# Reading an Interface Residue by Residue: A Minibinder for an Acyl Carrier Protein

The target is the Act minimal PKS acyl carrier protein from Actinomycetes, and the binder is a 69-residue minibinder. Every structure and every outcome below is computed by a structure prediction model; none of it is a laboratory measurement.

Target sequence: MITLTITDFGRIVESCVGTGNVAALDTAALDTEFADLGIDSLAVYEIVTRLQDELGVRISDDEIERLTTPRALIAFVNEGLAADV

Binder, first parent sequence: SNLSPKQRKTRREFAKDVEEAIENGELELDEDEEDIDVDDLRTPKGLKKMLGKIIRKYLRKWLKKRRKQ

Modelled complex:
Amino acid sequence: MITLTITDFGRIVESCVGTGNVAALDTAALDTEFADLGIDSLAVYEIVTRLQDELGVRISDDEIERLTTPRALIAFVNEGLAADV
Amino acid sequence: SNLSPKQRKTRREFAKDVEEAIENGELELDEDEEDIDVDDLRTPKGLKKMLGKIIRKYLRKWLKKRRKQ
Repeated sequence: MITLTITDFGRIVESCVGTGNVAALDTAALDTEFADLGIDSLAVYEIVTRLQDELGVRISDDEIERLTTPRALIAFVNEGLAADV
Repeated sequence: SNLSPKQRKTRREFAKDVEEAIENGELELDEDEEDIDVDDLRTPKGLKKMLGKIIRKYLRKWLKKRRKQ
């Protein structure tokens, strides 16, 4: 089973926004909105593009707008991956 | 102001390509997006409220092109 882990998600985020300006994704950060983590809308679209390419999931623009925290986005991706089994 | 240098570079590149696409007629904004100040795309505040439907669709295509390079 392929599952998106917090560690793998963190590496994707760092690849899109760089290191040094974004706090490490610890448990408190999972429930913080992307904007409050220094991750702008453009970066979120970049992250989503990577997730779609690497995991084969589909994430719509409406979902991007409503999935405003790392926890919500990771959960959505993992629910999609489980449904494809 | 809290964006990384990489995020700032990407926003500038996207804003430039949007501006060029509008000037060339390749991207046509509708009434909901006609009052968008393209210079705001170069700042952190601009992308917060400016991602309309047409801009989001263009952004997704734009990001796919960048990954192929």

## Variant 1: L51A

Could I trouble you to assess whether L51→A turns this binder into a better or a worse binder? L51 sits in the binder's helix 3, where its side chain rests against the target's Y45.

Result: Neither; it is predicted to stay comparable. The parent sequence is kept unchanged. A51 has no lasting contact with the target, and R56, in the binder's helix 4, loses its touch and its salt bridge with the target's D61. Alanine is probably too small to reach Y45, yet the modelled binding hardly suffers, which suggests that this leucine contributes little.

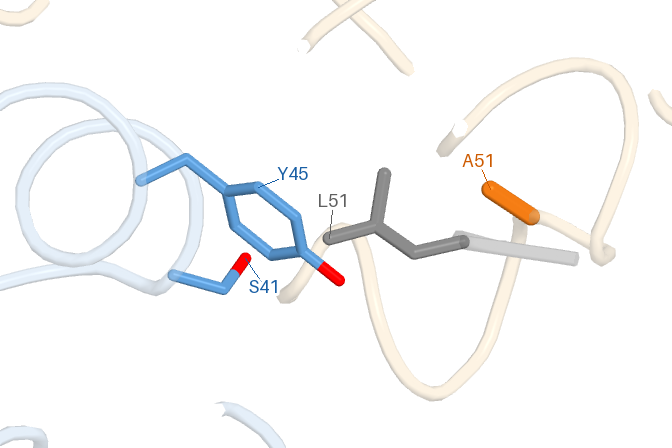
Close-up of L51→A, with the old side chain in gray, the new one in orange, and the target's S41 and Y45 in blue. Only one of the repeated predictions is pictured each time, with dashes for its possible hydrogen bonds; the text goes by what most predictions agree on, which may be fewer bonds.

## Variant 2: N2K, Q7H and R60K

Is the combination of N2→K, Q7→H and R60→K likely to make the binder stickier toward the target? N2, in the leading loop, only grazes the target's N21 and G38. Q7, in helix 1, touches V17 and hydrogen-bonds to D40 and to the backbone of G38. R60, in helix 4, lies against Y45, forms a salt bridge with D61, and hydrogen-bonds to Q52 and to the backbone of I59.

Result: No, it is predicted to be less sticky, and the parent sequence stays. K2 still grazes N21. H7 keeps the D40 hydrogen bond and touches V17, D40, L42 and A43, but loses the bond to G38. K60 keeps Y45 and the D61 salt bridge, but not its two hydrogen bonds. Elsewhere, the binder's K64 gains a salt bridge with D53 and P44 reaches D40, while L3, K6 and T10 each lose a contact. Fewer hydrogen bonds may explain the drop, though the three mutations cannot be separated.

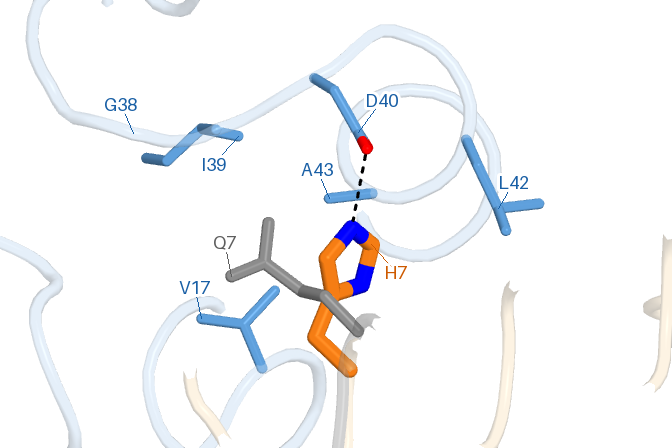
Close-up of Q7→H, with the target's V17, G38, I39, D40, L42 and A43.

## Variant 3: L63K

What happens to affinity for the target when L63→K is introduced into the binder? L63 is a helix 4 residue that lies against the target's Y45, E46 and T49.

Result: Affinity is predicted to fall, and by a large margin, so L63 remains in the parent sequence. The model does not settle on a reliable placement for this variant, which leaves no new contacts to describe. The likely reason is polarity: lysine puts a charge where a greasy side chain had been resting partly on an aromatic ring. The acidic E46 nearby evidently does not compensate.

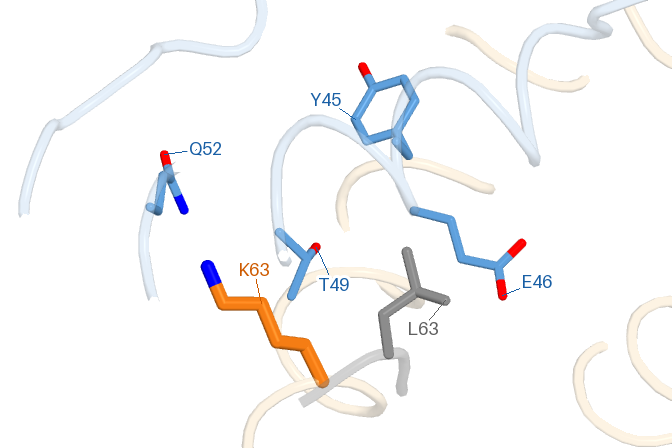
Close-up of L63→K, laid onto the earlier design's pose, with the target's Y45, E46, T49 and Q52.

## Variant 4: L3N, L47E and K64R

Would you expect L3→N, L47→E and K64→R together to loosen this binder's hold on the target? L3, in the leading loop, touches the target's D40. L47, in helix 3, rests on L42. K64, in helix 4, makes only marginal contact with T49.

Result: Yes, the hold is predicted to loosen greatly, and none of the three mutations is carried forward. Again the modelled pose is too uncertain to read contacts from. One suspect is L47→E, which swaps a nonpolar side chain on L42 for a negative one on a target already rich in acids, but no single mutation can be blamed from this variant.

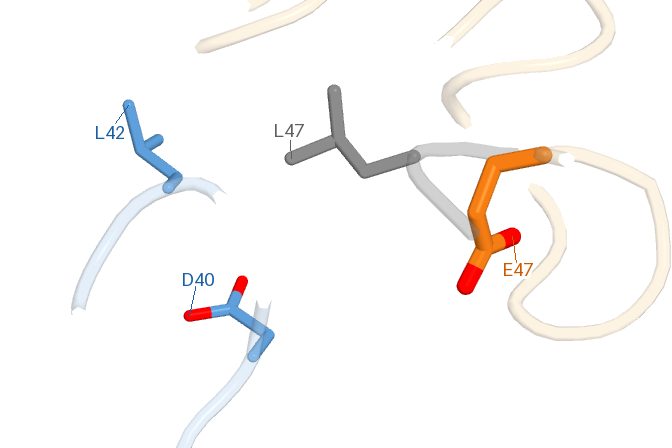
Close-up of L47→E, laid onto the earlier design's pose, with the target's D40 and L42.

## Variant 5: K6M

Summarise the binding consequence of the K6→M variant for the target. K6 sits in helix 1 and lies along the target's C16 and V17.

Result: Reduced binding is predicted, and K6 stays. M6 still touches V17 and now reaches G18, but it leaves C16. The surroundings shift as well: L3 and T10 lose their contacts with D40 and L42, Q7 loses its hydrogen bond to D40, and P44 gains a contact with D40. Methionine is long but uncharged, so the loss of a positive charge facing an acidic target is a plausible cause.

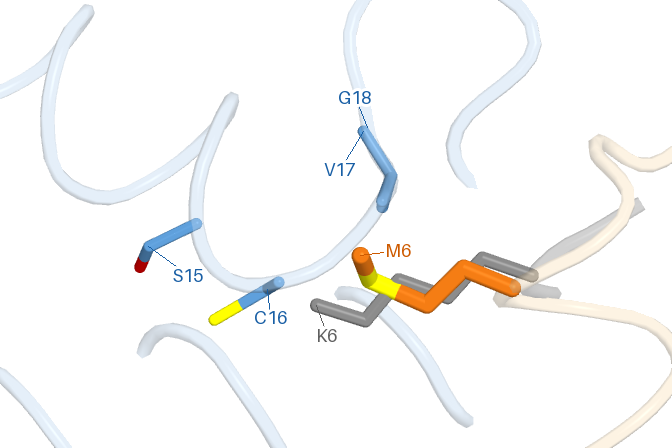
Close-up of K6→M, with the target's S15, C16, V17 and G18.

## Variant 6: R56Y, L59W and R60K

Could I trouble you to assess whether R56→Y, L59→W and R60→K turn this binder into a better or a worse binder? All three sit in helix 4. R56 touches the target's Y45 and D61 and forms a salt bridge with D61. L59 rests on L42 and Y45. R60 lies against Y45, pairs with D61, and hydrogen-bonds to Q52 and to the backbone of I59.

Result: A much worse binder, according to the prediction, and the parent sequence stands. There is no dependable pose, so the fate of each contact is unknown. Two larger aromatic side chains may simply crowd this stretch of helix, but the variant does not show which mutation does the harm.

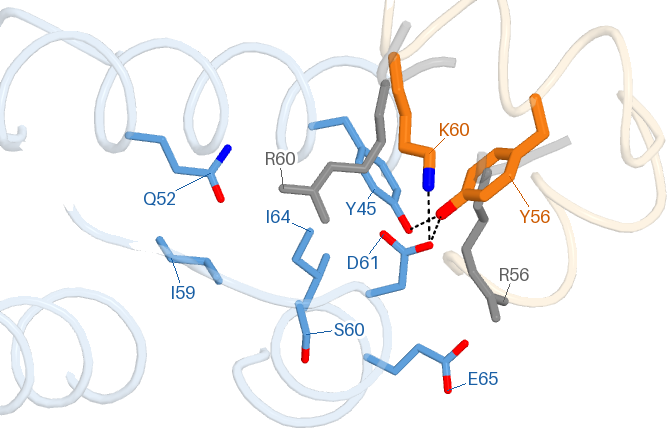
Close-up of R56→Y and R60→K, with the target's Y45, Q52, I59, S60, D61, I64 and E65.

## Variant 7: L3N, R11Y and L47F

Is the set L3→N, R11→Y and L47→F likely to make the binder stickier toward the target? L3 touches the target's D40 from the loop. R11, in helix 1, forms a salt bridge with D40 and lies on L42. L47, in helix 3, also rests on L42.

Result: No, it is likely less sticky in the model's view, and the parent sequence is unchanged. N3 loses its hold on the target. Y11 touches D40 and L42 and hydrogen-bonds to D40, while F47 covers S41 and L42. K6 loses both of its contacts, and Q7 loses its bond to the backbone of G38; P44 gains D40 and R60 gains I64. Trading a charge pair with D40 for a neutral hydrogen bond may cost something, but the mutations arrive together.

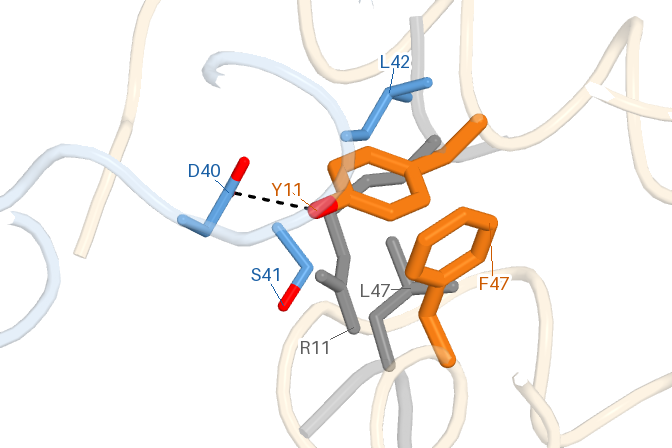
Close-up of R11→Y and L47→F, with the target's D40, S41 and L42.

## Variant 8: R67H

What happens to affinity for the target when R67→H is introduced into the binder? R67, near the end of helix 4, touches the target's T49, R50 and D53. It forms a salt bridge with D53 but also sits close to R50, which carries the same charge.

Result: Affinity is predicted to hold steady, and the parent sequence keeps R67. H67 touches only R50, and the salt bridge is gone. Perhaps the arginine's attraction to D53 was already partly offset by repulsion from R50, so that losing both changes little.

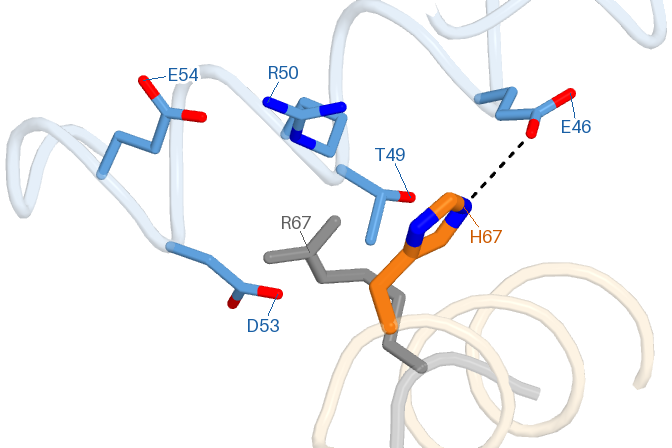
Close-up of R67→H, with the target's E46, T49, R50, D53 and E54.

## Variant 9: Q7G, L59I and L63Y

Would you expect Q7→G, L59→I and L63→Y to loosen this binder's hold on the target? Q7, in helix 1, touches V17 and hydrogen-bonds to D40 and to the backbone of G38. In helix 4, L59 rests on L42 and Y45, and L63 on Y45, E46 and T49.

Result: Yes, a large loosening is predicted, and all three original residues stay. The model offers no trustworthy arrangement of the new side chains. Glycine has no side chain with which to make Q7's hydrogen bonds, which may be part of the story; the shares of the other two remain unknown.

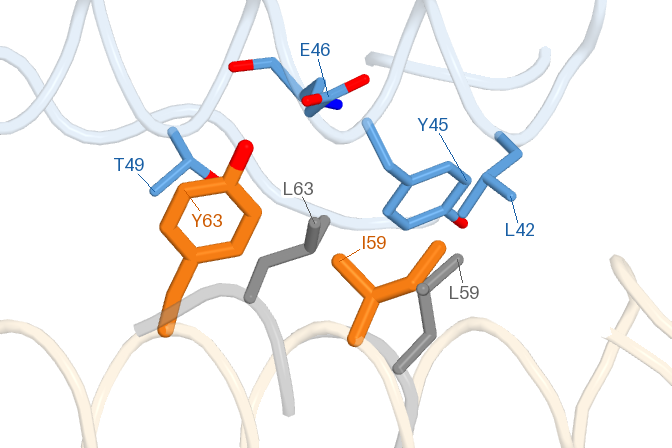
Close-up of L59→I and L63→Y, laid onto the earlier design's pose, with the target's L42, Y45, E46 and T49.

## Variant 10: L47F

Summarise the binding consequence of the L47→F variant for the target. This mutation appears in variant 7 with two partners; here it stands alone. L47 rests on the target's L42 from helix 3.

Result: Unaltered binding is predicted, and L47 stays in the parent sequence. F47 keeps L42 and adds S41, while R56 loses its contact with Y45 and its salt bridge with D61. The gain and the losses may roughly cancel. The drop in variant 7 therefore probably owes more to L3→N, R11→Y or the combination than to this mutation.

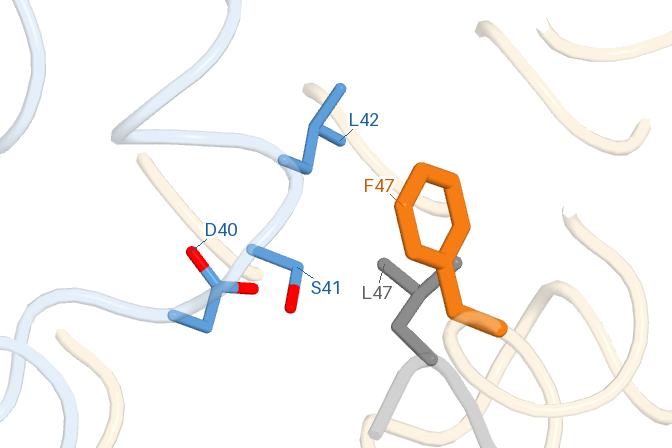
Close-up of L47→F, with the target's D40, S41 and L42.

## Variant 11: L51F

Could I trouble you to assess whether L51→F turns this binder into a better or a worse binder? L51, in helix 3, touches the target's Y45, as it does before the alanine change in variant 1.

Result: A better binder, by prediction. F51 is carried forward, and the parent sequence now contains it. F51 rests on L42 instead of Y45. Nearby, K48 gains a salt bridge with the target's E33 and a contact with A35, and L47 moves from L42 to A35; L59 also leaves L42. The broad, nonpolar ring of phenylalanine plausibly suits L42, with the new charge pair helping.

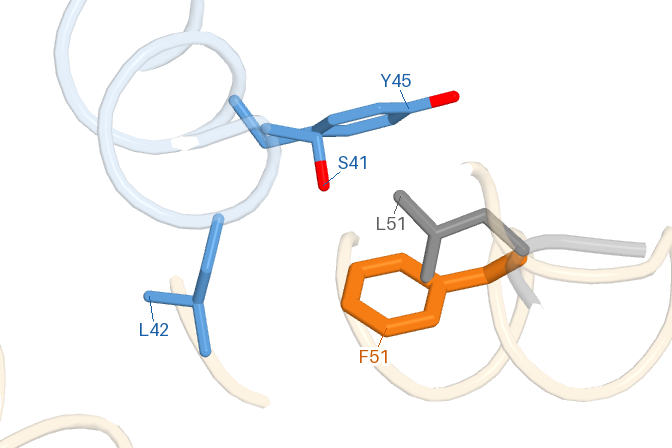
Close-up of L51→F, with the target's S41, L42 and Y45.

## Variant 12: L3M, F14M and K48R

Is the trio L3→M, F14→M and K48→R likely to make the binder stickier toward the target? L3 touches D40 from the loop. F14, in helix 1, rests on L42. K48, in helix 3, forms a salt bridge with E33 and touches A35.

Result: No, it is likely far less sticky, and the parent sequence with F51 stays. The predicted pose is too unsure to supply contacts. Because K48→R preserves the positive charge, the two methionines look like the likelier trouble, but this variant alone cannot prove it.

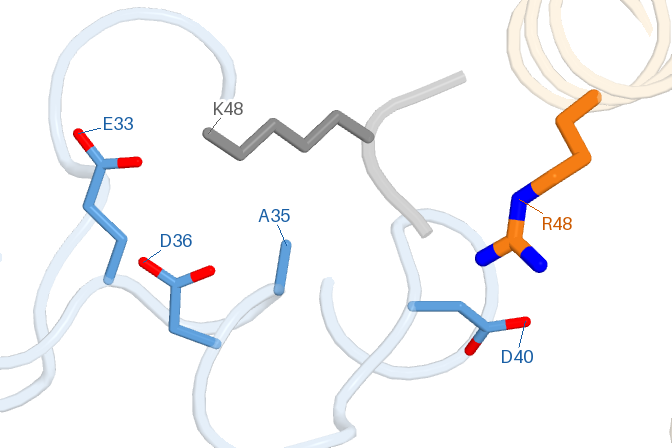
Close-up of K48→R, laid onto the earlier design's pose, with the target's E33, A35, D36 and D40.

## Variant 13: K6S

What happens to affinity for the target when K6→S is introduced into the binder? K6, in helix 1, again lies along the target's C16 and V17.

Result: Affinity is predicted to fall steeply, and K6 stays. S6 makes no stable contact. L3 leaves D40, and Q7 loses its hydrogen bonds to both D40 and the backbone of G38. New contacts from P44 to D40, F51 to Y45 and L59 to L42 do not make up for this. Serine lacks both the charge and the length of lysine, which fits a larger drop than methionine gives.

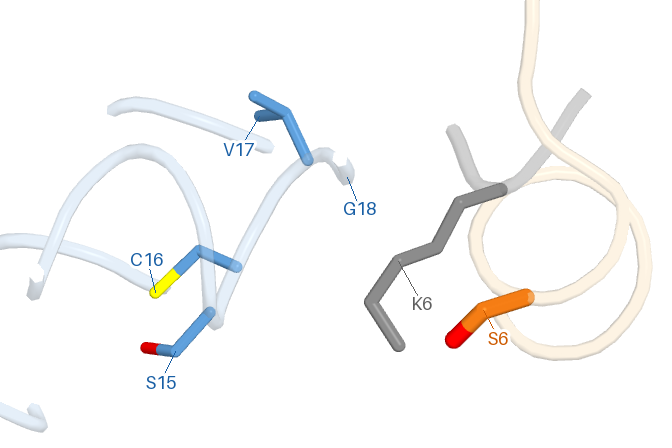
Close-up of K6→S, with the target's S15, C16, V17 and G18.

## Variant 14: K48R, R56V and R67L

Would you expect K48→R, R56→V and R67→L to loosen this binder's hold on the target? K48, in helix 3, pairs with E33 and touches A35. R56, in helix 4, touches Y45 and D61. R67, further along helix 4, touches T49, R50 and D53, with a salt bridge to D53 and a like charge near R50.

Result: No, the hold is predicted to tighten. All three mutations join F51 in the parent sequence. R48 now forms a salt bridge with E65, V56 keeps Y45, and L67 keeps T49, R50 and D53 without a charge. In helix 2, the backbone of the binder's L41 hydrogen-bonds to the target's S41, and R42 touches A35 and pairs with D36. T10 and L47 lose some contacts. Relief from the repulsion at R50 is one possible contributor, but the credit belongs to the trio.

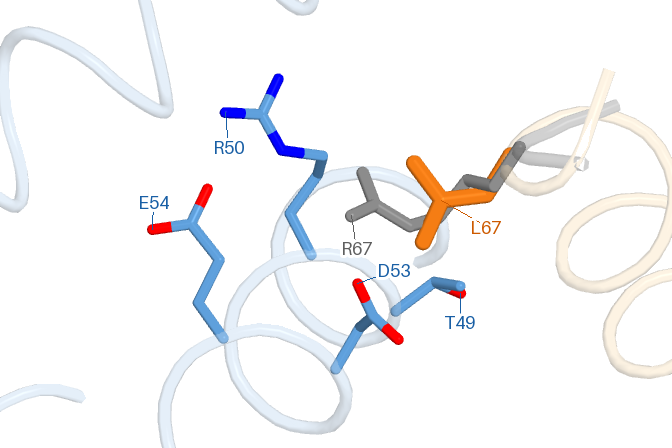
Close-up of R67→L, with the target's T49, R50, D53 and E54.

## Variant 15: F14Y, V56F and L67M

Summarise the binding consequence of the F14→Y, V56→F and L67→M variant for the target. F14 rests on L42 from helix 1. In helix 4, V56 touches Y45, and L67 touches T49, R50 and D53.

Result: Strongly reduced binding is predicted, and the parent sequence keeps F14, V56 and L67. Y14 only grazes L42, F56 touches Y45 and D61, and M67 loses D53. The binder's R66 gains a salt bridge with E46, while R42 loses a backbone hydrogen bond with S41, and P44 and R48 no longer lie against E65. These shifts do not fully explain so large a drop, nor do they single out one mutation.

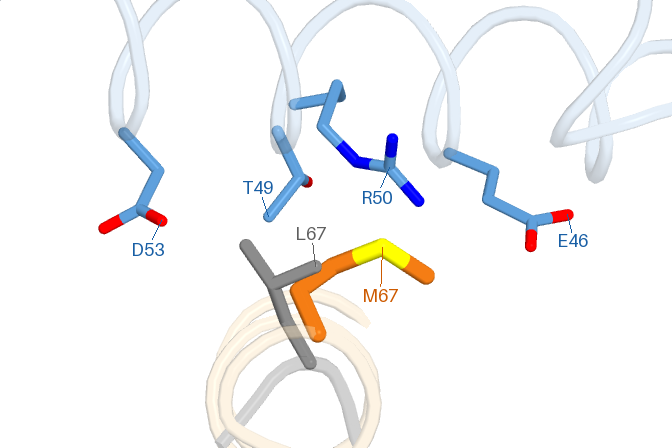
Close-up of L67→M, with the target's E46, T49, R50 and D53.

## Variant 16: R42E, P44V and L63K

Could I trouble you to assess whether R42→E, P44→V and L63→K turn this binder into a better or a worse binder? R42, in helix 2, touches A35, pairs with D36 and shares a backbone hydrogen bond with S41. P44, at helix 3, lies against S41, V44, Y45, I64 and E65. L63, in helix 4, rests on Y45, E46 and T49.

Result: A far worse binder is predicted, and the parent sequence is unchanged. No contacts can be read with confidence. L63→K is also very costly alone in variant 3, and R42→E would set a negative charge near D36, so at least two of the mutations are plausible culprits.

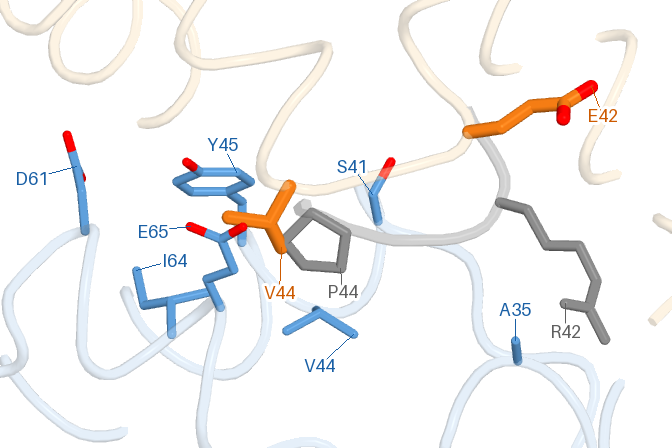
Close-up of R42→E and P44→V, with the target's A35, S41, V44, Y45, D61, I64 and E65.

## Variant 17: F14M, L63M and K64Q

Is the set F14→M, L63→M and K64→Q likely to make the binder stickier toward the target? F14 rests on L42, and L63 on Y45, E46 and T49. K64, beside L63 in helix 4, only skims T49 and Q52.

Result: No, it is likely much less sticky, and the parent sequence stays. The model gives no firm pose. Methionine is nonpolar like the residues it replaces, so polarity does not explain losses at 14 or 63; the cause stays open.

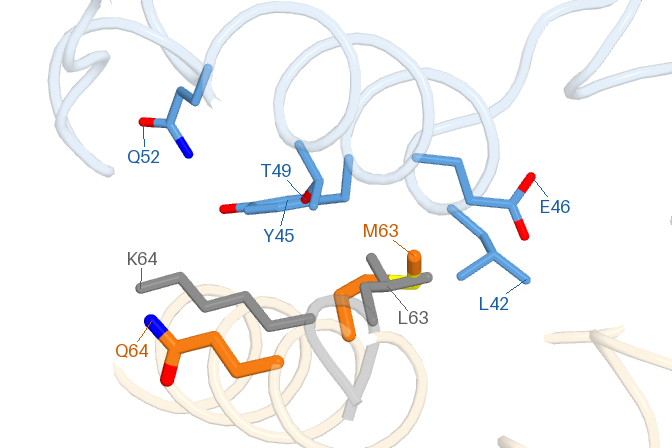
Close-up of L63→M and K64→Q, with the target's L42, Y45, E46, T49 and Q52.

## Variant 18: R42Y

What happens to affinity for the target when R42→Y is introduced into the binder? R42, in helix 2, touches A35, forms a salt bridge with D36 and shares a backbone hydrogen bond with S41.

Result: Affinity is predicted to fall, and R42 stays. Y42 keeps no lasting contact, and L67 loses its touch on T49. Tyrosine is neutral and cannot replace the charge pair with D36, which is the likeliest reason.

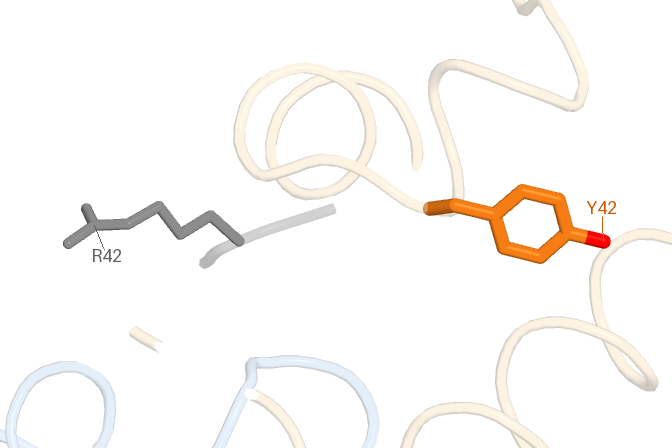
Close-up of R42→Y, with the old binder laid onto the new pose and no target residue close enough to be drawn.

## The best design

The overall best is the parent sequence reached at variant 14, carrying L51→F, K48→R, R56→V and R67→L. It is predicted to be far better than the starting binder.

Final binder sequence: SNLSPKQRKTRREFAKDVEEAIENGELELDEDEEDIDVDDLRTPKGLRKMFGKIIVKYLRKWLKKRLKQ

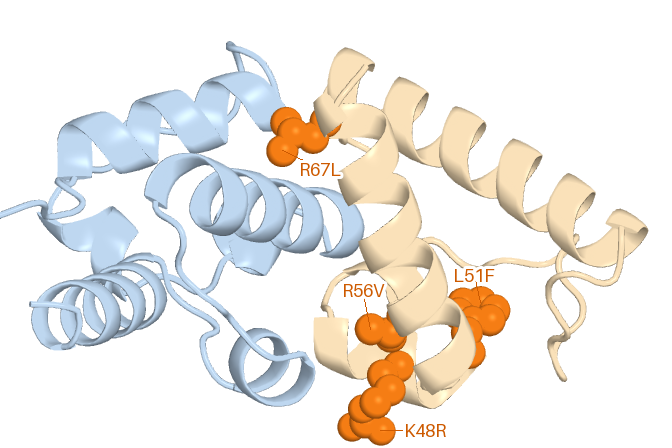
The whole final complex, with the target in pale blue, the binder in pale orange, and the side chains that differ from the start as orange spheres.

## What this target wants from a binder

The predictions favor a nonpolar core ringed by positive charge. The core faces the target's L42 and Y45. Binder position 63 favors leucine: lysine alone is very costly there, and tyrosine and methionine appear only in losing groups. Position 51 favors phenylalanine, while alanine merely matches leucine. Position 47 accepts leucine or phenylalanine. Leucine at 59 and phenylalanine at 14 are best kept, though their replacements are never tested alone.

Around that core, the target's acids favor basic partners. R42 faces D36, and losing it costs binding even as a single mutation. K6 matters too, with serine worse than methionine. R11 with D40, R48 with E65 and R60 with D61 fit the same pattern, with less certainty because changes there come in groups. Q7 seems worth keeping for its hydrogen bonds, with the same doubt.

More charge is not always better. Near the target's R50, position 67 tolerates losing its arginine, and leucine there, like valine at 56, belongs to an improved trio. What to avoid, on these predictions, is a charge in the nonpolar core, a neutral side chain at 6 or 42, and the assumption that one greasy residue can stand in for another.